# Mutations in a nanobody designed against ThiS

The target is the thiamine biosynthesis protein ThiS from Gammaproteobacteria.

Target sequence: MEISVNGEVMTVPADVTTVAALIDRLDIAHRKYFIIEKNREVVMKEDYATEPVRANDCFEIVHFVGGG

Starting nanobody, numbered sequentially along the chain: EVQLVESGGRLVRTGGSLRLSCAASGYTSDSYIIGWFRQAPGKEREVVAAIYIKGGITWYADSVKGRFTISRDNAKNTVYLQMNSLKPEDTAVYYCARAELGRGDLTPPSAYAYWGQGTQVTVSS

Here is the predicted structure of the unmutated complex.
Amino acid sequence: MEISVNGEVMTVPADVTTVAALIDRLDIAHRKYFIIEKNREVVMKEDYATEPVRANDCFEIVHFVGGG
Amino acid sequence: EVQLVESGGRLVRTGGSLRLSCAASGYTSDSYIIGWFRQAPGKEREVVAAIYIKGGITWYADSVKGRFTISRDNAKNTVYLQMNSLKPEDTAVYYCARAELGRGDLTPPSAYAYWGQGTQVTVSS
């Protein structure tokens, strides 16, 4: 399926069904500090494992190096 | 256009407290980050705290965590940096800066498109 991340279209496997699974695929899973919007709505960290990923979803994902 | 104006910098003693303000104006959405940077003499600008305005999500550099608190006042379009337990090594010009989402890593100064003029904080022994 196709989604958008930071303004770039990407194809992800159909088994990427949650925000947590998307984070793992983007090779940023070890970053402690993300801010994630799905379709202009913030996704809170406690919801990553259950928040769905669907075709044509638009994500904005930003992070910081270090700190907390 | 986006404009950022810092205020509140002054001379304080070691162990003292100070609150900086960053007033924002201009045409904005709420999907943006405000970061506080500092630049000590002879050093590079470094981010010390940041807040995602829409979600209220905060981040702190290790050097200030537990001492500094970033917050916002939605009604005033103002971001604050409360600085407690100040040390001489906190002496710097402090800047607020704004980045839009979509940039990935927001640590370097180059990620921020809009900057304030800076406000001097001096911590004496």

Every structure here is a prediction, and all statements about binding are inferred from those structures rather than measured.

## I33M

With I33M, the predicted hold of the binder on the target is essentially unchanged. Ile33, in the binder's CDR1 loop, only grazes target Ile35 and Phe64, while the longer methionine rests against both. The closer contact brings no clear benefit here, and the starting design remains the parent.

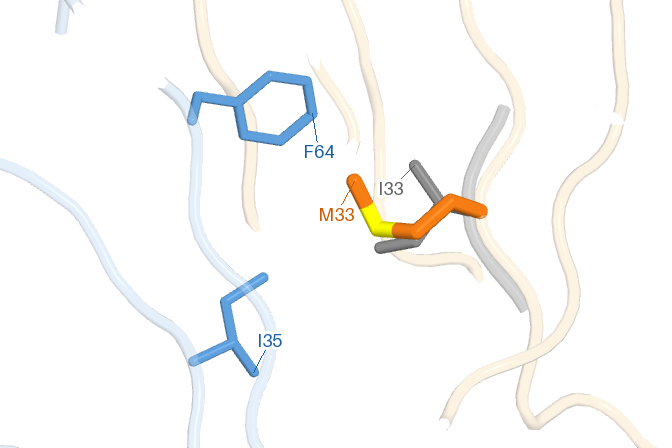
I33M, with the old side chain in gray, the new one in orange, and target Ile35 and Phe64 in blue. Dashes in these pictures mark polar contacts in a single prediction; a bond that most other predictions lack is treated as absent in the text.

## Y52K

Predicted affinity following Y52K turns out about the same. In CDR2, Tyr52 lies against target Ile35, Glu37 and Val42 and hydrogen bonds to Glu37. Lysine contacts only Glu37, forming a salt bridge. Elsewhere in the binder, Lys54 loses its own bridge to that glutamate, Leu101 stops packing against target Glu37 and Glu60, and Ile57 reaches target Val42. The gains and losses appear to cancel, and the parent keeps Tyr52.

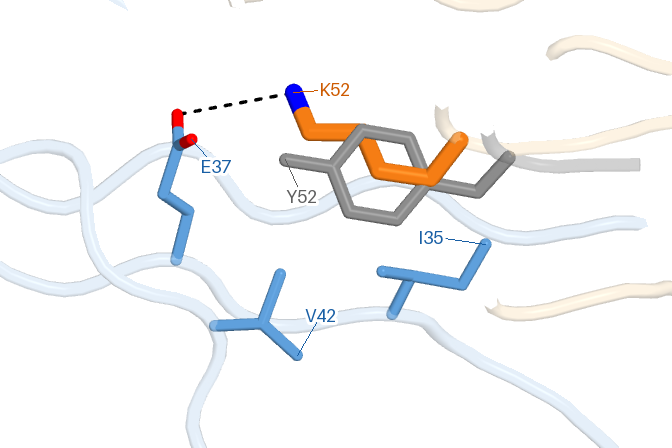
Y52K beside target Ile35, Glu37 and Val42.

## I33F+L101M

The I33F+L101M change is predicted to help binding. Where binder Ile33 scarcely reaches the target, phenylalanine sits against its Ile35, Val62 and Phe64. In CDR3, Met101 keeps leucine's contacts with target Glu37, Glu60 and Val62 and adds Ile35 and Ile61. Binder Gly104 gains a backbone hydrogen bond with target Ile61, while binder Gly102 loses its bond to target Glu60.

Fuller coverage of the hydrophobic strand surface is a plausible explanation, though neither mutation can be credited alone. This variant becomes the parent.

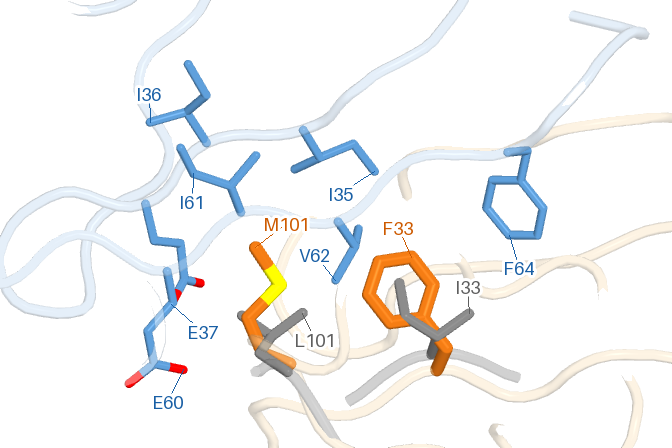
I33F+L101M among target Ile35, Glu37, Glu60, Ile61, Val62 and Phe64.

## I57F

With I57F, the modelled hold on the target tightens. Ile57 in CDR2 touches target Ile35 and Val42; phenylalanine keeps Ile35 and trades Val42 for Tyr33 and Phe64, aromatic neighbors that probably suit its ring.

Binder Ser31 gains a hydrogen bond to target Glu37, and binder Trp59 gains contact with target Gly66. In exchange, binder Tyr52 and Met101 stop packing against target Glu37 and Ile35, respectively, and the backbone of binder Thr58 loses its hydrogen bond to target Tyr33. I57F is carried forward.

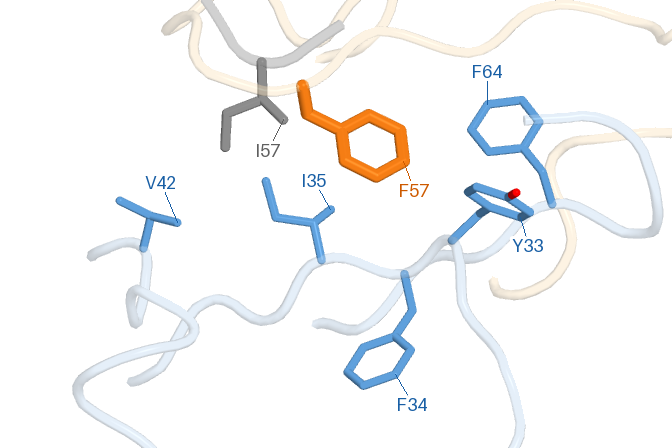
I57F with target Tyr33, Phe34, Ile35, Val42 and Phe64.

## S31K+W59K

Computed affinity following S31K+W59K turns out much lower. In the parent, Ser31 of CDR1 hydrogen bonds to target Glu37. Trp59 of CDR2 spreads across target Tyr33, Phe64 and the Gly66 to Gly68 tail, and hydrogen bonds to the Gly66 backbone. The variant cannot be placed reliably on the target, so its contacts are unknown. Losing the broad indole ring is a likely cost, but the two mutations are not separated here. Neither is kept.

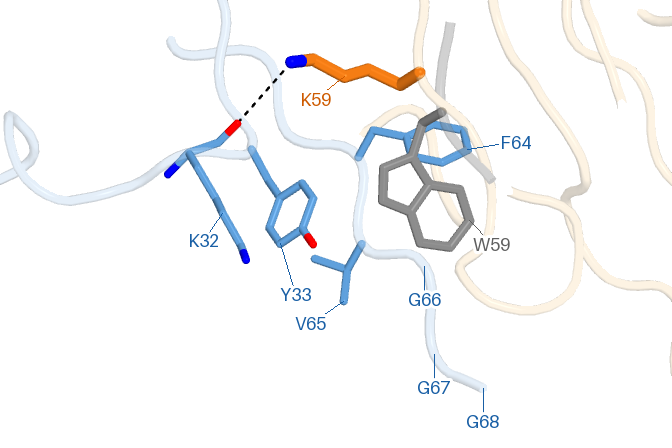
The W59K mutation of this pair, near target Tyr33, Phe64 and Gly66 to Gly68.

## G104L

The G104L change is expected to hurt binding severely. Gly104 in CDR3 pairs its backbone with those of target Ile61 and His63. Leucine adds side-chain contact with both but loses the hydrogen bond to Ile61, while the backbone of binder Gly102 picks up a bond to target Glu60. Having no side chain may be what lets glycine align with the target strand. The parent stays.

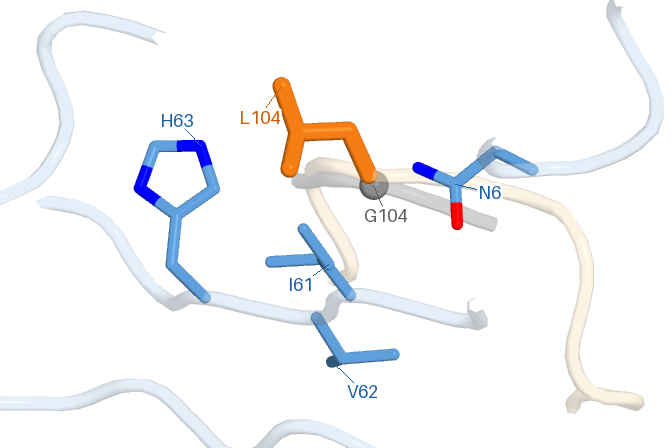
G104L next to target Asn6, Ile61, Val62 and His63.

## G104S

With G104S, the binder's predicted hold loosens. Serine hydrogen bonds with target His63, but the backbone bond to Ile61 again disappears as binder Gly102 bonds to target Glu60. Binder Met101 also loses contact with target Val62. The penalty is smaller than for leucine, yet even a small side chain seems to disturb the backbone pairing. Gly104 is retained.

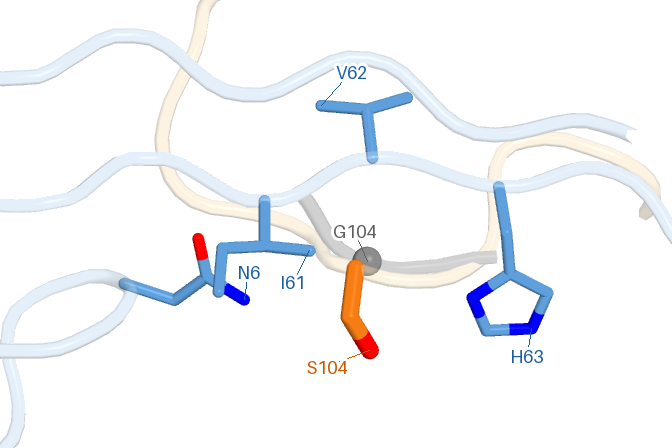
G104S with target Asn6 and Ile61 to His63.

## D105R

Affinity following D105R is predicted to be far lower. Asp105 in CDR3 rests against target His63, and the arginine variant yields no trustworthy bound structure. The mutation reverses the charge and lengthens the side chain between two residues that pair with the target backbone. Either could matter, but the parent's modest contact does not explain so large a loss. Asp105 stays.

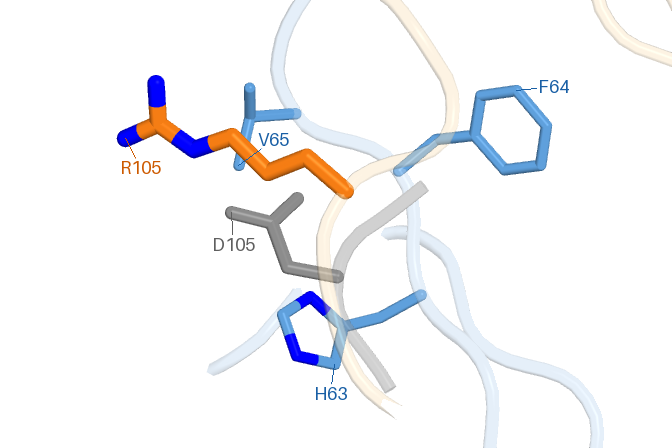
D105R alongside target His63, Phe64 and Val65.

## W59Q

The W59Q change greatly hurts modelled binding, and how this variant would sit on the target is uncertain. Glutamine can donate a hydrogen bond, as binder Trp59 does to target Gly66, but has no broad ring to lay over Tyr33, Phe64 and the glycine tail. This single mutation suggests that the ring's surface is important. The parent keeps tryptophan.

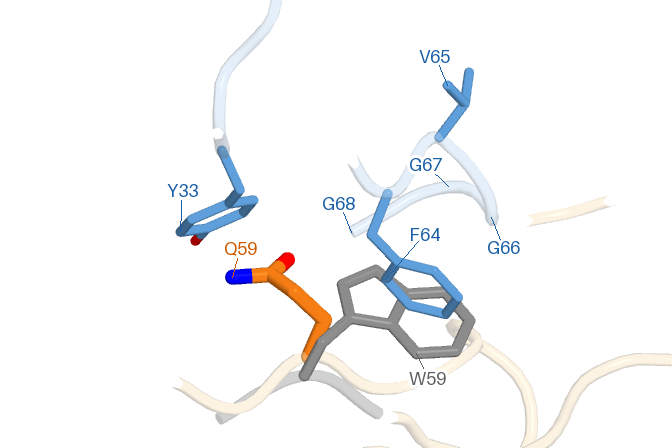
W59Q with target Tyr33 and the stretch from Phe64 to Gly68.

## M101Q+L106S

With M101Q+L106S, the computed hold loosens sharply. Both mutations make hydrophobic CDR3 positions polar. Of methionine's contacts with target Glu37, Glu60 and Val62, Gln101 keeps only Val62. Leu106 nestles against target Val62 and Phe64 and pairs with the His63 backbone, whereas serine merely brushes His63, Phe64 and Val65.

The whole binder shifts. Its Tyr52 and Lys54 gain contacts with target Glu37, including a salt bridge from the lysine, but its Ser31 and Trp59 lose their hydrogen bonds, and Trp59 leaves target Gly68. Lost hydrophobic anchoring is the likely cause, with each mutation's share unknown. The parent is unchanged.

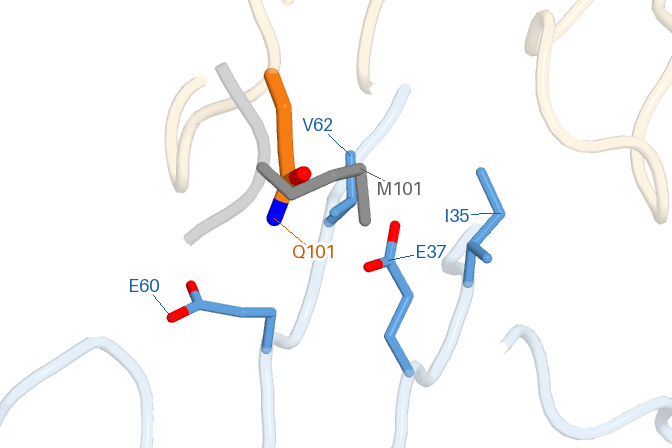
The M101Q mutation of this pair, with target Ile35, Glu37, Glu60 and Val62.

## Y52P+G104Y

Expected affinity following Y52P+G104Y turns out much lower, with no dependable model of the complex. Proline in CDR2 removes the ring that meets target Ile35 and Val42, along with the hydroxyl available to Glu37. Tyrosine in CDR3 adds bulk where Gly104 pairs with target Ile61 and His63. Either mutation could be responsible, and neither is carried forward.

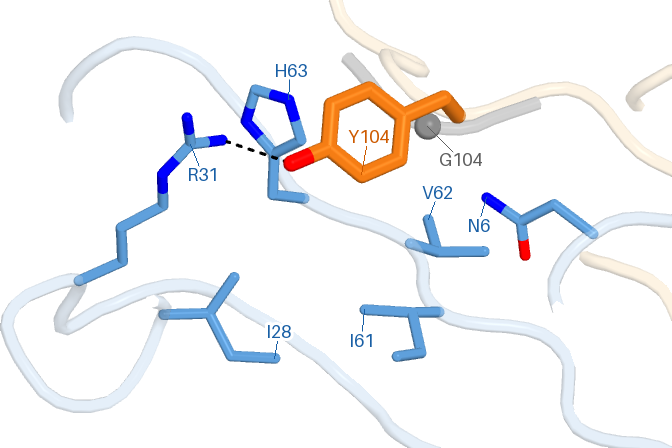
The G104Y mutation of this pair, among target Asn6, Ile28, Arg31 and Ile61 to His63.

## F33M

The F33M change helps predicted binding. At binder position 33, methionine contacts the same target residues as phenylalanine: Ile35, Val62 and Phe64. The contacts therefore do not explain the gain, although a flexible chain may fit this patch more comfortably than a rigid ring. Methionine is no better than isoleucine in the starting design, so its value may depend on its neighbors. This variant becomes the parent.

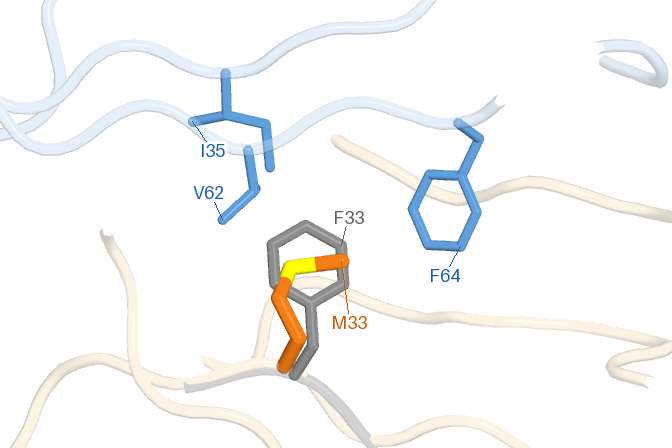
F33M against target Ile35, Val62 and Phe64.

## W59Y

With W59Y, the hold on the target is predicted to loosen. Tyrosine at this CDR2 position still covers target Phe64, Gly67 and Gly68, but loses Tyr33 and Gly66, including the hydrogen bond to the Gly66 backbone. The loss is milder than with glutamine, consistent with a smaller ring doing part of tryptophan's job. Trp59 remains.

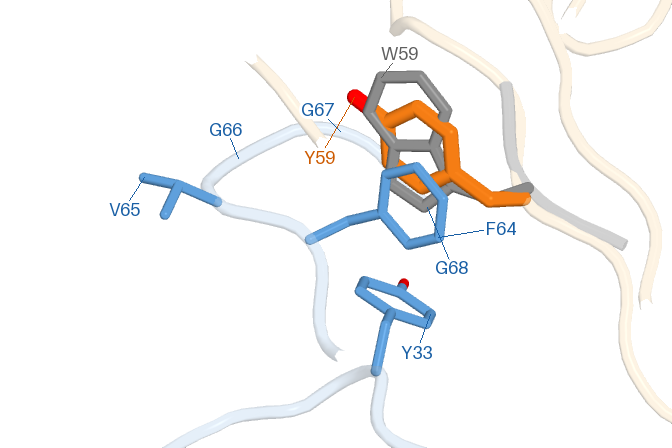
W59Y beside target Tyr33 and Phe64 to Gly68.

## G104F

Modelled affinity following G104F turns out far lower. Like leucine at this CDR3 position, phenylalanine leans on target Ile61 and His63 but keeps the backbone pairing only with His63. Binder Gly102 gains its bond to target Glu60, and binder Met33 loses contact with target Val62. Added packing again appears unable to replace the fit that glycine allows, and the parent stands.

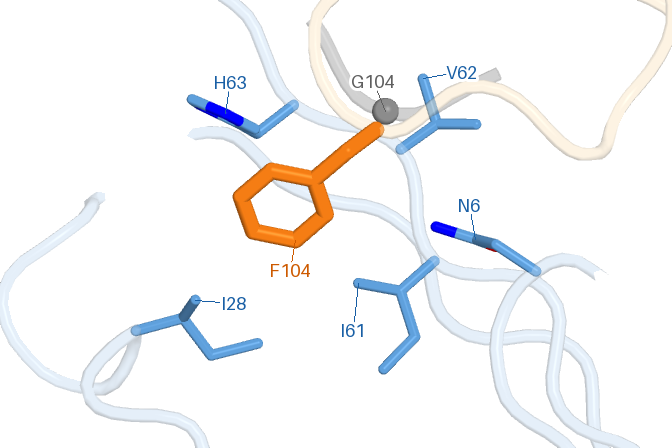
G104F near target Asn6, Ile28 and Ile61 to His63.

## Y52W

The Y52W change is computed to hurt binding badly. Tryptophan in CDR2 preserves contact with target Ile35 and Val42 but loses both the packing and the hydrogen bond with Glu37. Since lysine engages Glu37 and is tolerated in the starting design, a polar link to this carboxylate may matter more than a larger ring. Tyr52 is kept.

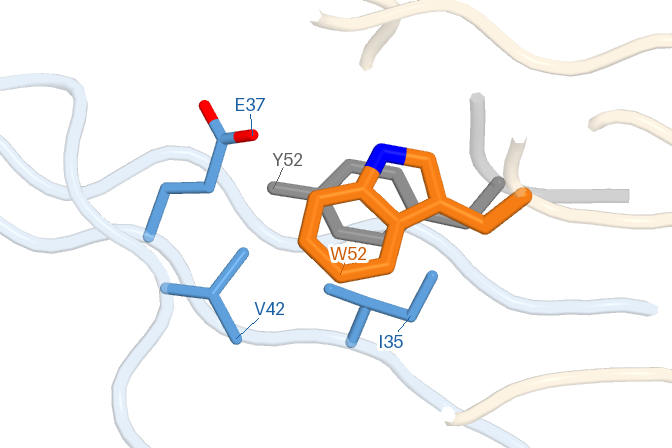
Y52W with target Ile35, Glu37 and Val42.

## F57S+L106F

With F57S+L106F, the predicted hold loosens greatly, and the binder has no reliable placement. Serine in CDR2 removes the ring that contacts target Tyr33, Phe34, Ile35 and Phe64 in the parent. Phenylalanine in CDR3 may crowd the site where Leu106 meets target Val62 and Phe64 and pairs with His63. The two effects cannot be told apart, and the parent is retained.

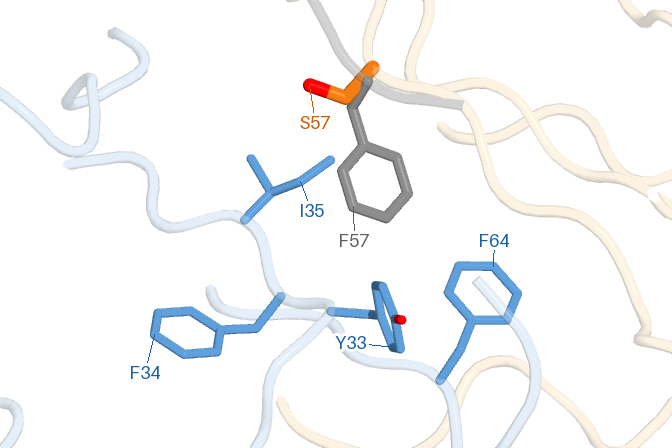
The F57S mutation, with the variant overlaid on the parent's pose, beside target Tyr33, Phe34, Ile35 and Phe64.

## The resulting design: I33M+I57F+L101M

The best design of the series carries I33M+I57F+L101M relative to the start. It is predicted to bind far better than the starting nanobody, with moderate confidence in the modelled interface.

Final sequence: EVQLVESGGRLVRTGGSLRLSCAASGYTSDSYMIGWFRQAPGKEREVVAAIYIKGGFTWYADSVKGRFTISRDNAKNTVYLQMNSLKPEDTAVYYCARAEMGRGDLTPPSAYAYWGQGTQVTVSS

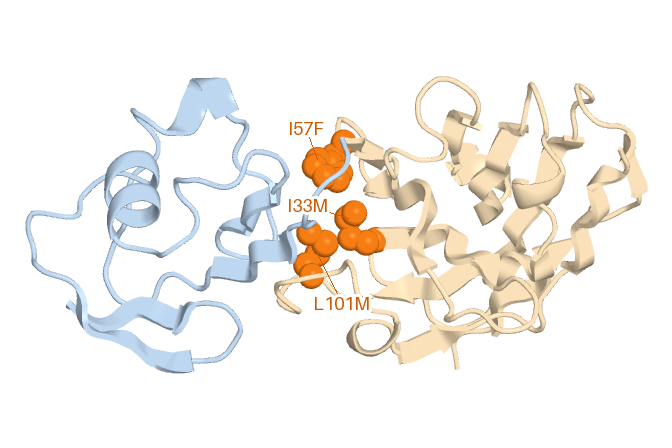
The whole final complex, with the target in pale blue, the binder in pale orange, and the side chains of I33M+I57F+L101M as orange spheres.

## What ThiS wants from a binder

The predictions favor hydrophobic coverage of target Ile35, Val62 and Phe64. The binder supplies it with methionines at 33 and 101, leucine at 106, and a phenylalanine at 57 that also reaches target Tyr33. At binder position 59 they favor tryptophan, which spans target Tyr33, Phe64 and the glycine tail; tyrosine falls short, and glutamine far more so.

Polar contacts border this patch. Target Glu37 takes hydrogen bonds from binder Ser31 and Tyr52, and position 52 appears to need a side chain that can bond to that carboxylate. Binder Gly104 and Leu106 pair with the target backbone along Ile61 to His63, and glycine is preferred to every replacement tried at 104.

The predictions argue against a side chain at binder position 104, arginine in place of Asp105, and tryptophan at 52. They also disfavor making 101 and 106 polar together, or shrinking 57 while enlarging 106. Extra packing appears worthwhile only when the backbone pairing and the link to target Glu37 survive.